# Reshaping a minibinder against a thioesterase

The target is a thioesterase from Acidimicrobiales, possibly one domain of a larger protein, and the binder is a 65-residue minibinder.

Target sequence: MAHHAQVRIRYGEVDPQGVVFNAHYLAYIDDVFDNWLRELTPRLEDLGWEIMLKAAFIEWHGPAGVGDVLDVTVEVVRWGTTSLDVEFDLSVGDRQVMTAKVTYVGVTIGEHRPIPPPDEVRAHLSA

Starting design: SEFSDEEKEMFLKMAEEMAEEFAEKLKKNGAYDKDGSPYRVEIEAEFGEDENGDDVAKIKITVYR

Backbone model:
């Protein structure tokens, strides 16, 4: 089941031509996924588990600009033992802006040793 | 649609900024291995076309531990 969120583009996030040119798109992805995880618990760290980026494959189809609202769709598409693949789709209305397939690894706090996700995290992201 | 040369240059610069931002986030979040060595981030960027023949920019980010 896909998770949905919206991101409003702000003046500080665009260049003089009014379009987003830098890594703000990746910050949008991070914020959306982190917020989704924290719907389970605001103190995610208490689970002894955090995610780290392992890989991302990104396709940029065109810019978004000031005044646009990005519609973000997020879905876990693969569960590994300690990893997961998450797909993101960013669009403005019917216009596709960016897609990403991100591989995360779940790790212990501090030592960053790979561990499987807690059952409640897996259940939450699979609902 | 087709990316201009200027758009391609902007996208390559964006890919460089993405690498720097990911490296900074890994560093901020304590993403060092147990001996304190920082993770290495590699970014590859290329241009292609989608199934409709429209230009698309593709970015691959890999974190090495």

Every structure and every verdict on binding here comes from a computed prediction of the interface, with nothing measured.

The starting design lays its second strand alongside a strand of the target. Binder residues Ala57, Ile59, Ile61 and Val63 form backbone hydrogen bonds with the target's Trp60, Ile58, Ala56 and Lys54, respectively. The binder's first helix covers the neighboring surface, setting Met10, Phe11, Met14, Met18, Glu21 and Phe22 against a largely hydrophobic target patch that includes Phe21, Ala23, Leu26, Leu53 and Trp60. Further along, binder Lys25 forms a salt bridge with target Asp30, and Tyr39, in a binder loop, rests on target Met52.

Each candidate makes one or more replacements in the working design, meaning the best binder so far. Replacements carry forward only when their candidate comes out ahead.

1. Changing Met10 to Gln and Arg65 to Gln is predicted to be harmless. The helix position loses its contact with target Phe21, while the binder's last residue gives up a hydrogen bond to the backbone of target Leu53 and only grazes His112. Neither original contact seems essential, but with no gain the working design stays as it is.

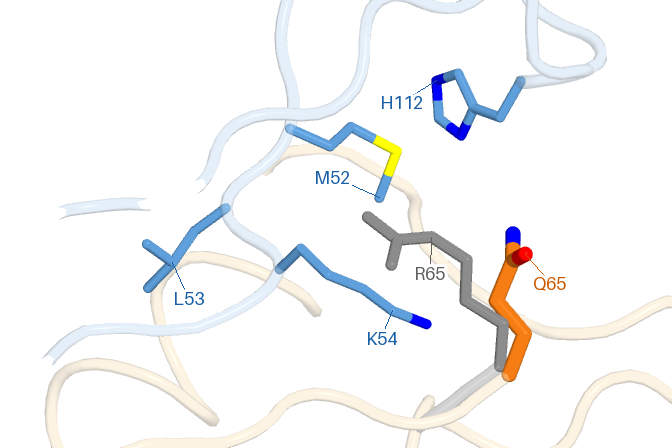
Arg65 to Gln, with the old side chain in gray, the new one in orange, and target Met52, Leu53, Lys54 and His112 in blue. Here and below, any dashes link polar atoms that lie close in one sampled model; only those that persist from model to model count as bonds in the text.

2. Glu21 to Leu comes out behind in the prediction. The glutamate, on the binder's helix, lies against target Ala23, and with leucine there the binder can no longer be placed reliably. Leucine might seem a natural partner for alanine, so the contact does not explain the loss. Perhaps this partly exposed spot prefers a polar or acidic tip.

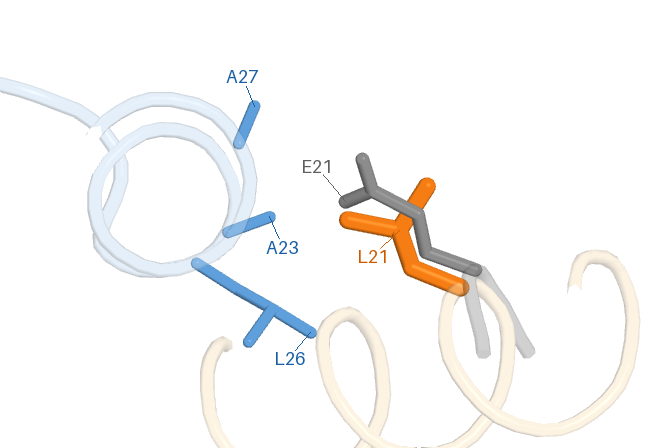
Glu21 to Leu, beside target Ala23, Leu26 and Ala27.

3. Lys58 to Tyr, on the pairing strand, is predicted to be tolerated. Lysine touches target Glu59, and tyrosine keeps that contact while also reaching target Phe57. Bringing two aromatic residues together gives no clear advantage here, and lysine stays.

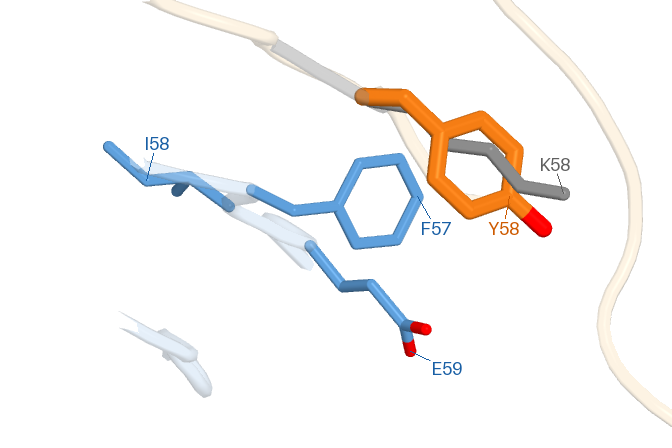
Lys58 to Tyr, with target Phe57, Ile58 and Glu59.

4. Phe22 to Leu and Ile59 to Leu together come out ahead in the prediction. On the helix, the smaller Leu22 keeps target Leu53 but lets go of Leu26. On the strand, Leu59 retains the backbone hydrogen bond with target Ile58 and now nestles against that residue too. Leucine branches further from the backbone than isoleucine, which may improve the fit, though either replacement could be responsible. Both enter the working design.

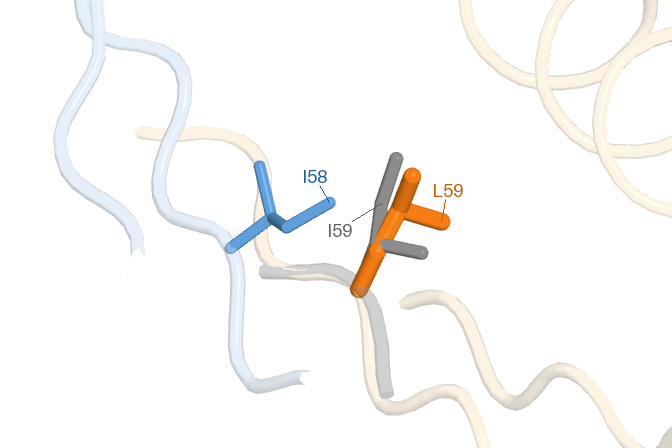
Ile59 to Leu, next to target Ile58.

5. The pairing of Phe11 to Tyr with Lys60 to Arg is computed to be unfavorable. Each position keeps its target partner, Trp60 and Phe57 respectively, and the differences appear elsewhere. Binder Met14 gains a backbone hydrogen bond to target Asn22, and binder Glu21 reaches target Leu26, but binder Tyr39, Ile61 and Val63 lose their packing against target Met52, Ala56 and Leu53. This suggests a shift that favors the helix at the strand's expense.

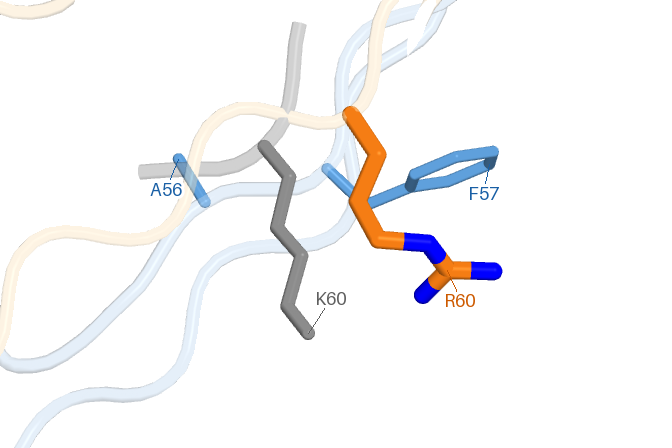
Lys60 to Arg, near target Ala56 and Phe57.

6. On its own, Lys60 to Arg is predicted to be harmless. Arginine lies against target Phe57 as lysine does, a reasonable result for two long, positively charged side chains. This replacement alone therefore does not account for the previous setback, which points to Tyr11 or to the combination.

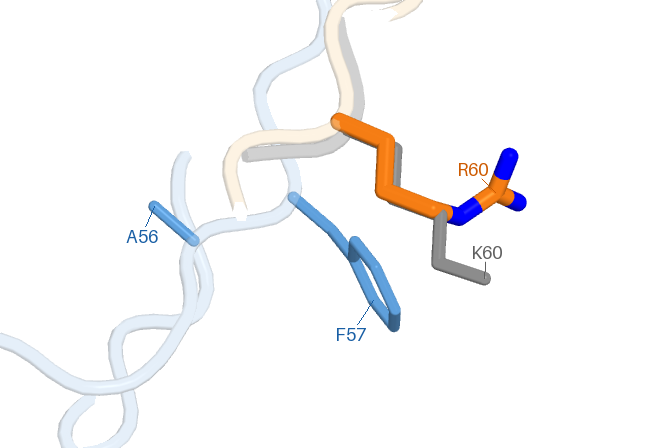
Lys60 to Arg, with target Ala56 and Phe57.

7. Asp55 to Glu comes out level in the prediction. Neither side chain has a lasting contact with the target from this spot early in the binder's second strand. Lengthening it while keeping its charge presumably changes little that the target encounters.

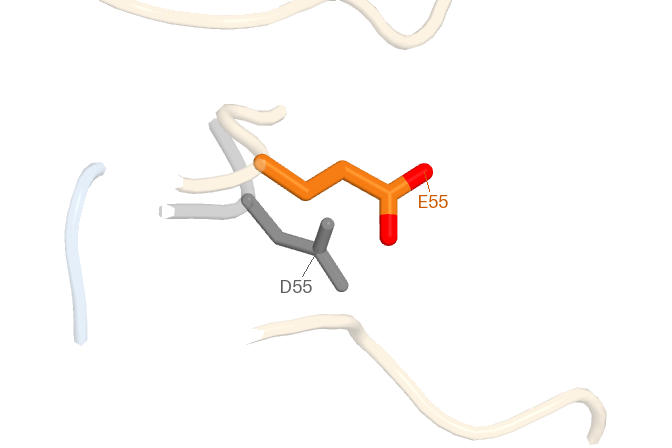
Asp55 to Glu, with no target residue near enough to show.

8. Ile61 to Asp is predicted to be severely damaging. Isoleucine sits within the paired strand, where it both hydrogen bonds to and packs against target Ala56. With aspartate, no dependable bound arrangement emerges. The likely cost is twofold: a charge is forced into hydrophobic surroundings, and a good strand former gives way to a poor one.

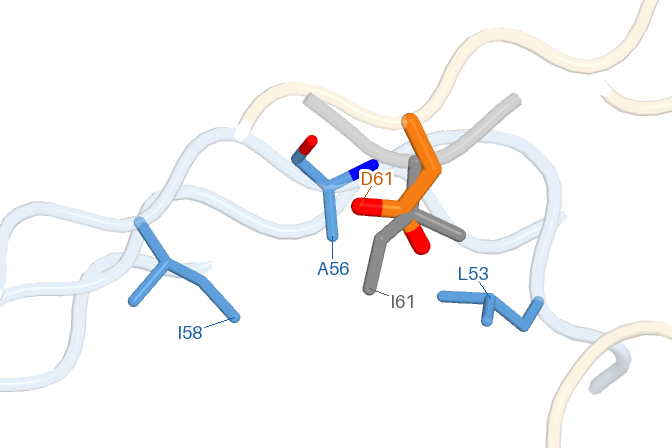
Ile61 to Asp, among target Leu53, Ala56 and Ile58.

9. Ala31 to Gln, in a binder loop, is computed to be neutral. Alanine only brushes target Met52 and His112, whereas the longer glutamine settles against both. Meanwhile, contact with target Phe57 passes from binder Lys60 to Lys58. The added packing may be offset by the cost of holding a flexible side chain still.

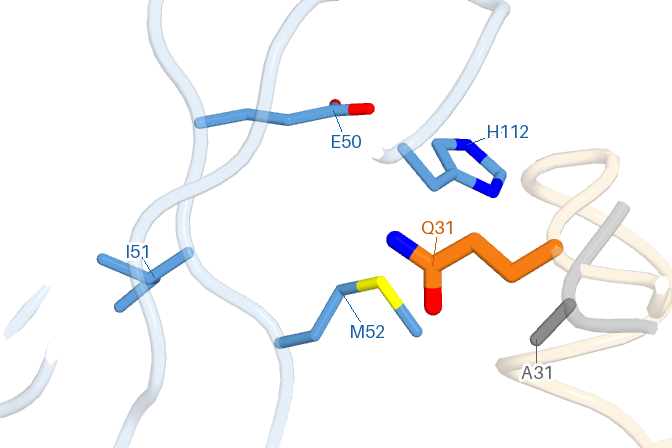
Ala31 to Gln, near target Glu50, Ile51, Met52 and His112.

10. With Tyr39 to Ile and Ala57 to Val, the candidate comes out behind in the prediction. The shorter loop residue no longer holds target Met52, while Val57 keeps alanine's backbone hydrogen bond and packing with target Trp60. Binder Arg65 picks up target Met52, and binder Val56 loses target Glu59. Removing the tyrosine ring is a plausible cause, but the two effects cannot be separated.

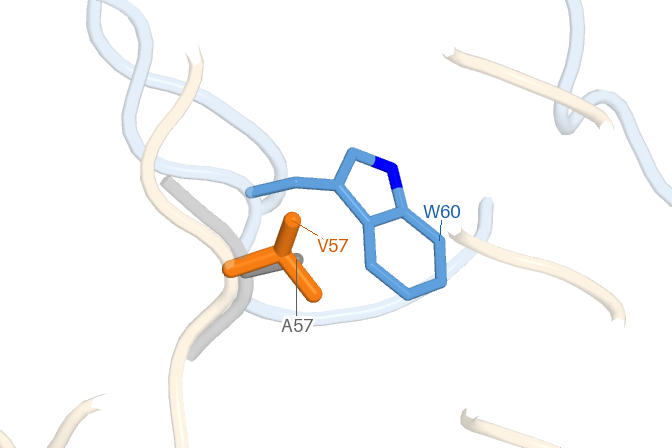
Ala57 to Val, beside target Trp60.

11. Ala57 to Phe is predicted to be strongly advantageous. The position still hydrogen bonds through its backbone to target Trp60 and packs against it, but now offers an aromatic ring in place of a methyl group. On the helix, binder Met10 and Phe11 also gain packing against target Phe21 relative to the working design. The ring probably fills space beside the tryptophan and consolidates a hydrophobic cluster shared by helix and strand. Phe57 joins the working design.

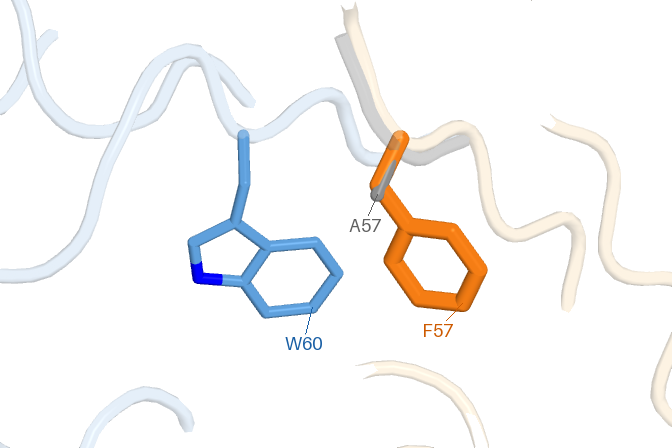
Ala57 to Phe, beside target Trp60.

12. Phe3 to Arg combined with Glu21 to Arg falls far behind in the prediction. Beforehand, Phe3 in the binder's opening loop rests on target His61, and Glu21 on target Ala23. Afterward, the binder's placement is uncertain. Losing the ring or reversing the charge could each hurt, and the result fits the earlier hint that Glu21 matters.

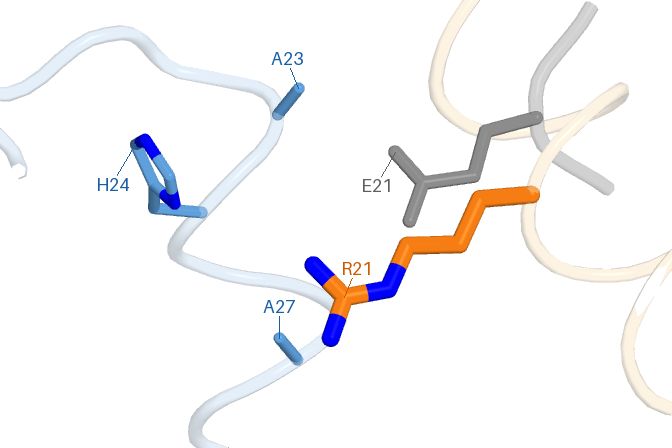
Glu21 to Arg, with target Ala23, His24 and Ala27.

13. Phe11 to Tyr by itself is predicted to be tolerated. Either ring lies against target Phe21 and Trp60, so the site appears to accommodate the extra hydroxyl without rewarding it. Because the binder now carries Phe57, this does not settle what happened in candidate 5.

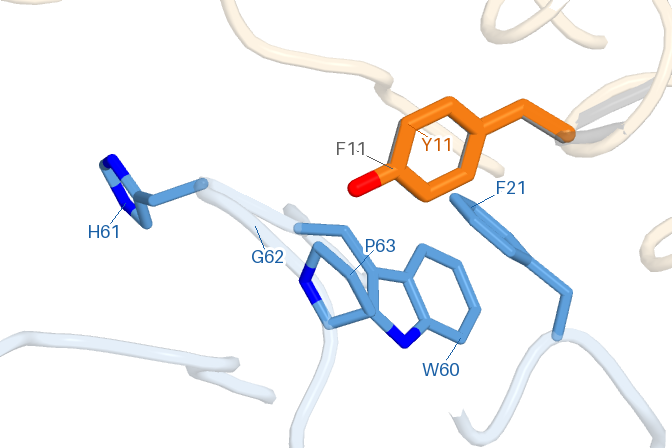
Phe11 to Tyr, near target Phe21, Trp60, His61, Gly62 and Pro63.

14. Changing the binder's Phe57 to His and Arg65 to Ile is computed to be highly unfavorable. In the working design, Phe57 bonds to and packs against target Trp60, while Arg65 merely skims target His112 and Pro114. The candidate has no reliable docked position. Since Arg65 was dispensable in candidate 1, suspicion falls on the more polar histidine ring entering a hydrophobic cluster, although that replacement is not tested alone.

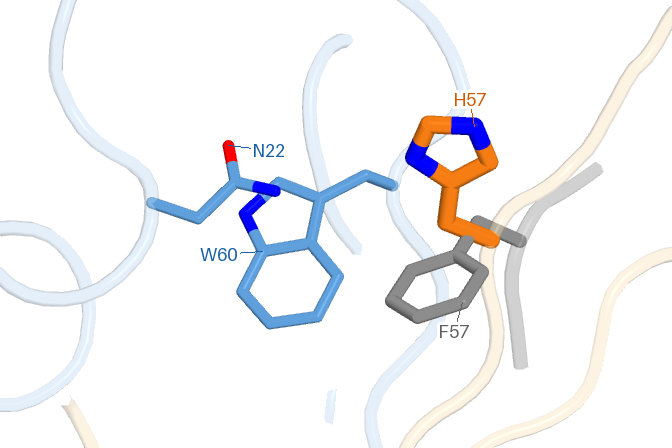
Binder Phe57 to His, with target Asn22 and Trp60.

15. Met10 to Arg comes out about even in the prediction. Arginine preserves methionine's contact with target Phe21 and adds a salt bridge to target Asp15 and a hydrogen bond to target Gln17. Polar groups must shed water to pair up, which may cancel the benefit here. Methionine stays.

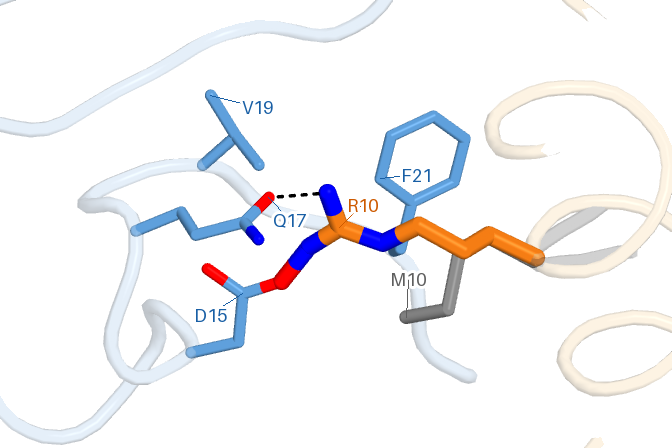
Met10 to Arg, among target Asp15, Gln17, Val19 and Phe21.

16. Val56 to Ile and Val63 to Leu, toward opposite ends of the pairing strand, are together predicted to be harmful. Ile56 adds target Trp60 to its existing contacts with Glu59 and His61. Leu63 keeps target Leu53 and the backbone hydrogen bond with target Lys54, but stops packing against that lysine. Valine's compact, strand-friendly shape may suit position 63 better, though either enlargement could be at fault.

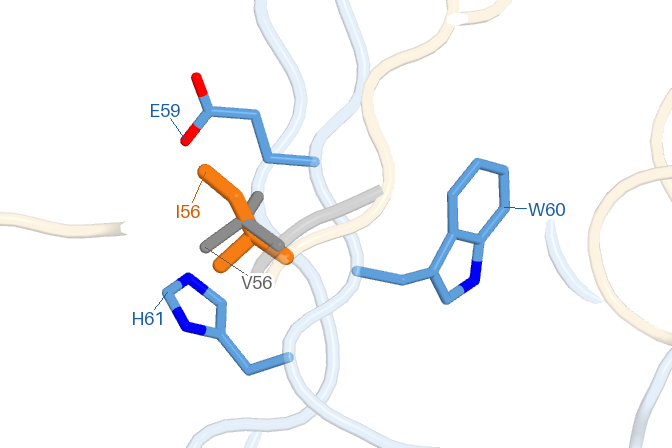
Val56 to Ile, alongside target Glu59, Trp60 and His61.

17. Asn29 to Arg, at the end of the binder's helix, is predicted to be helpful. Asparagine hardly reaches target His112. Arginine engages the target through a salt bridge with Glu50, a hydrogen bond to the backbone of Ile51, packing against Met52 and a backbone hydrogen bond to His112. Its long stem and charged tip both find partners, apparently outweighing the lost contact between binder Leu22 and target Leu53. Arg29 is carried forward.

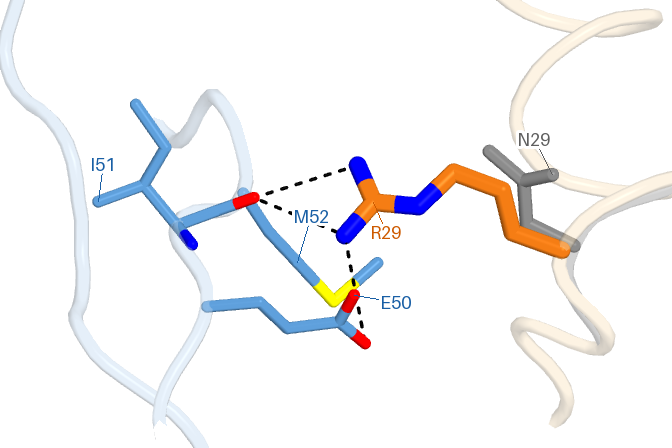
Asn29 to Arg, with target Glu50, Ile51 and Met52.

18. Phe11 to Tyr, now in the presence of Arg29, is predicted to be harmless. Tyrosine again matches phenylalanine's contacts with target Phe21 and Trp60. Arg29 lies at the other end of the helix and seems to have little bearing on this choice.

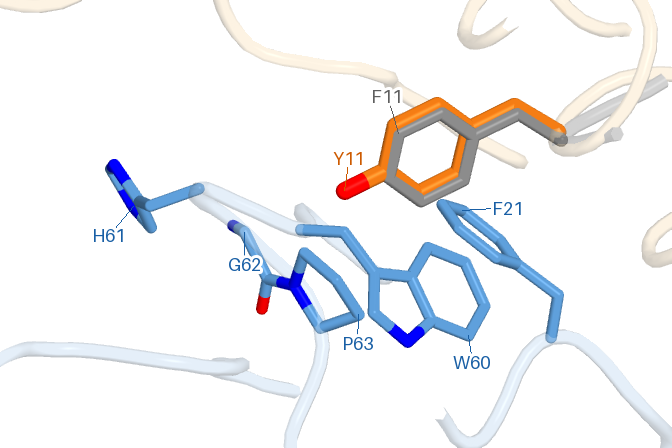
Phe11 to Tyr, beside target Phe21 and the stretch from Trp60 to Pro63.

19. Phe11 to Tyr together with Lys58 to Gln is computed to be neutral. Tyr11 keeps the same aromatic partners. Gln58 still touches target Glu59, now hydrogen bonds to it, and also reaches target Phe57, while binder Leu22 regains target Leu26 and Leu53. The additional contacts bring no clear predicted gain, and neither replacement is kept.

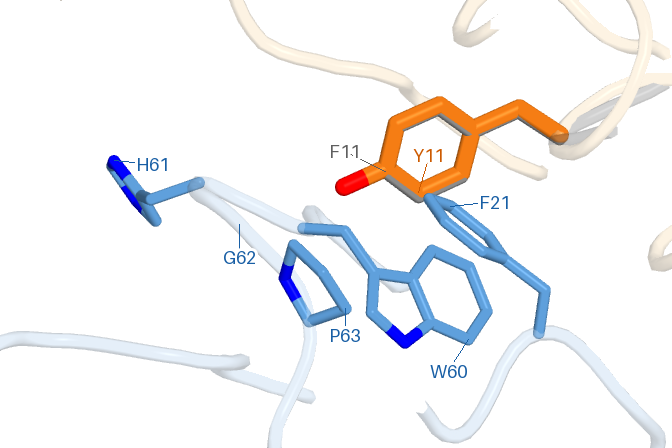
Phe11 to Tyr, with target Phe21, Trp60, His61, Gly62 and Pro63.

The best design overall is candidate 17, which carries Phe22 to Leu, Asn29 to Arg, Ala57 to Phe and Ile59 to Leu. It comes out far ahead of the starting design in the prediction, and its interface is modelled with confidence.

Final design: SEFSDEEKEMFLKMAEEMAEELAEKLKKRGAYDKDGSPYRVEIEAEFGEDENGDDVFKLKITVYR

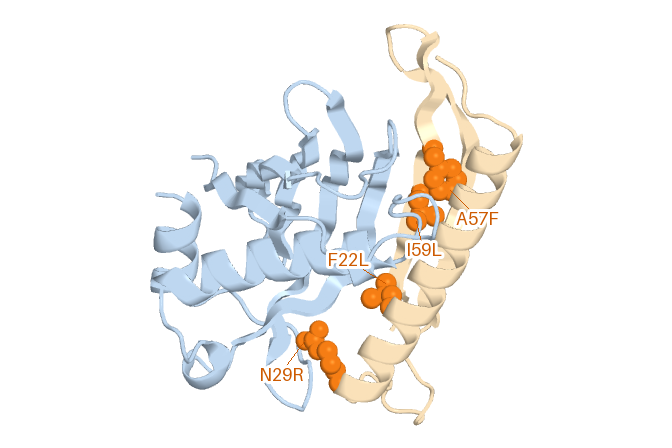
The whole final complex, with the target in pale blue, the binder in pale orange, and side chains that differ from the start as orange spheres.

For this target, the predictions favor a binder strand that pairs with the target's backbone from Lys54 to Trp60 and supports the pairing with hydrophobic side chains. On the binder, that means Phe57, Leu59 (which arrived together with Leu22), Ile61 and Val63. Target Trp60 is the hub, surrounded in the final model by binder Phe11, Met14, Met18, Phe57 and Leu59. A large nonpolar ring at binder position 57 gives the biggest predicted gain, and once it is present, position 11 accepts either Phe or Tyr.

At the other end of the interface, the predictions favor Arg at binder position 29, long enough to lie against target Met52 and pair with target Glu50. They also support keeping binder Glu21 and, less certainly, the rings of Phe3 and Tyr39. Binder positions 10, 31, 55 and 58 tolerate the replacements tried, but added contacts there bring no clear predicted benefit. The things to avoid are an acidic residue at binder position 61 and leucine at 21, along with, on the evidence of paired replacements only, arginine at 3 and 21, a polar ring at 57, and extra bulk at 56 and 63.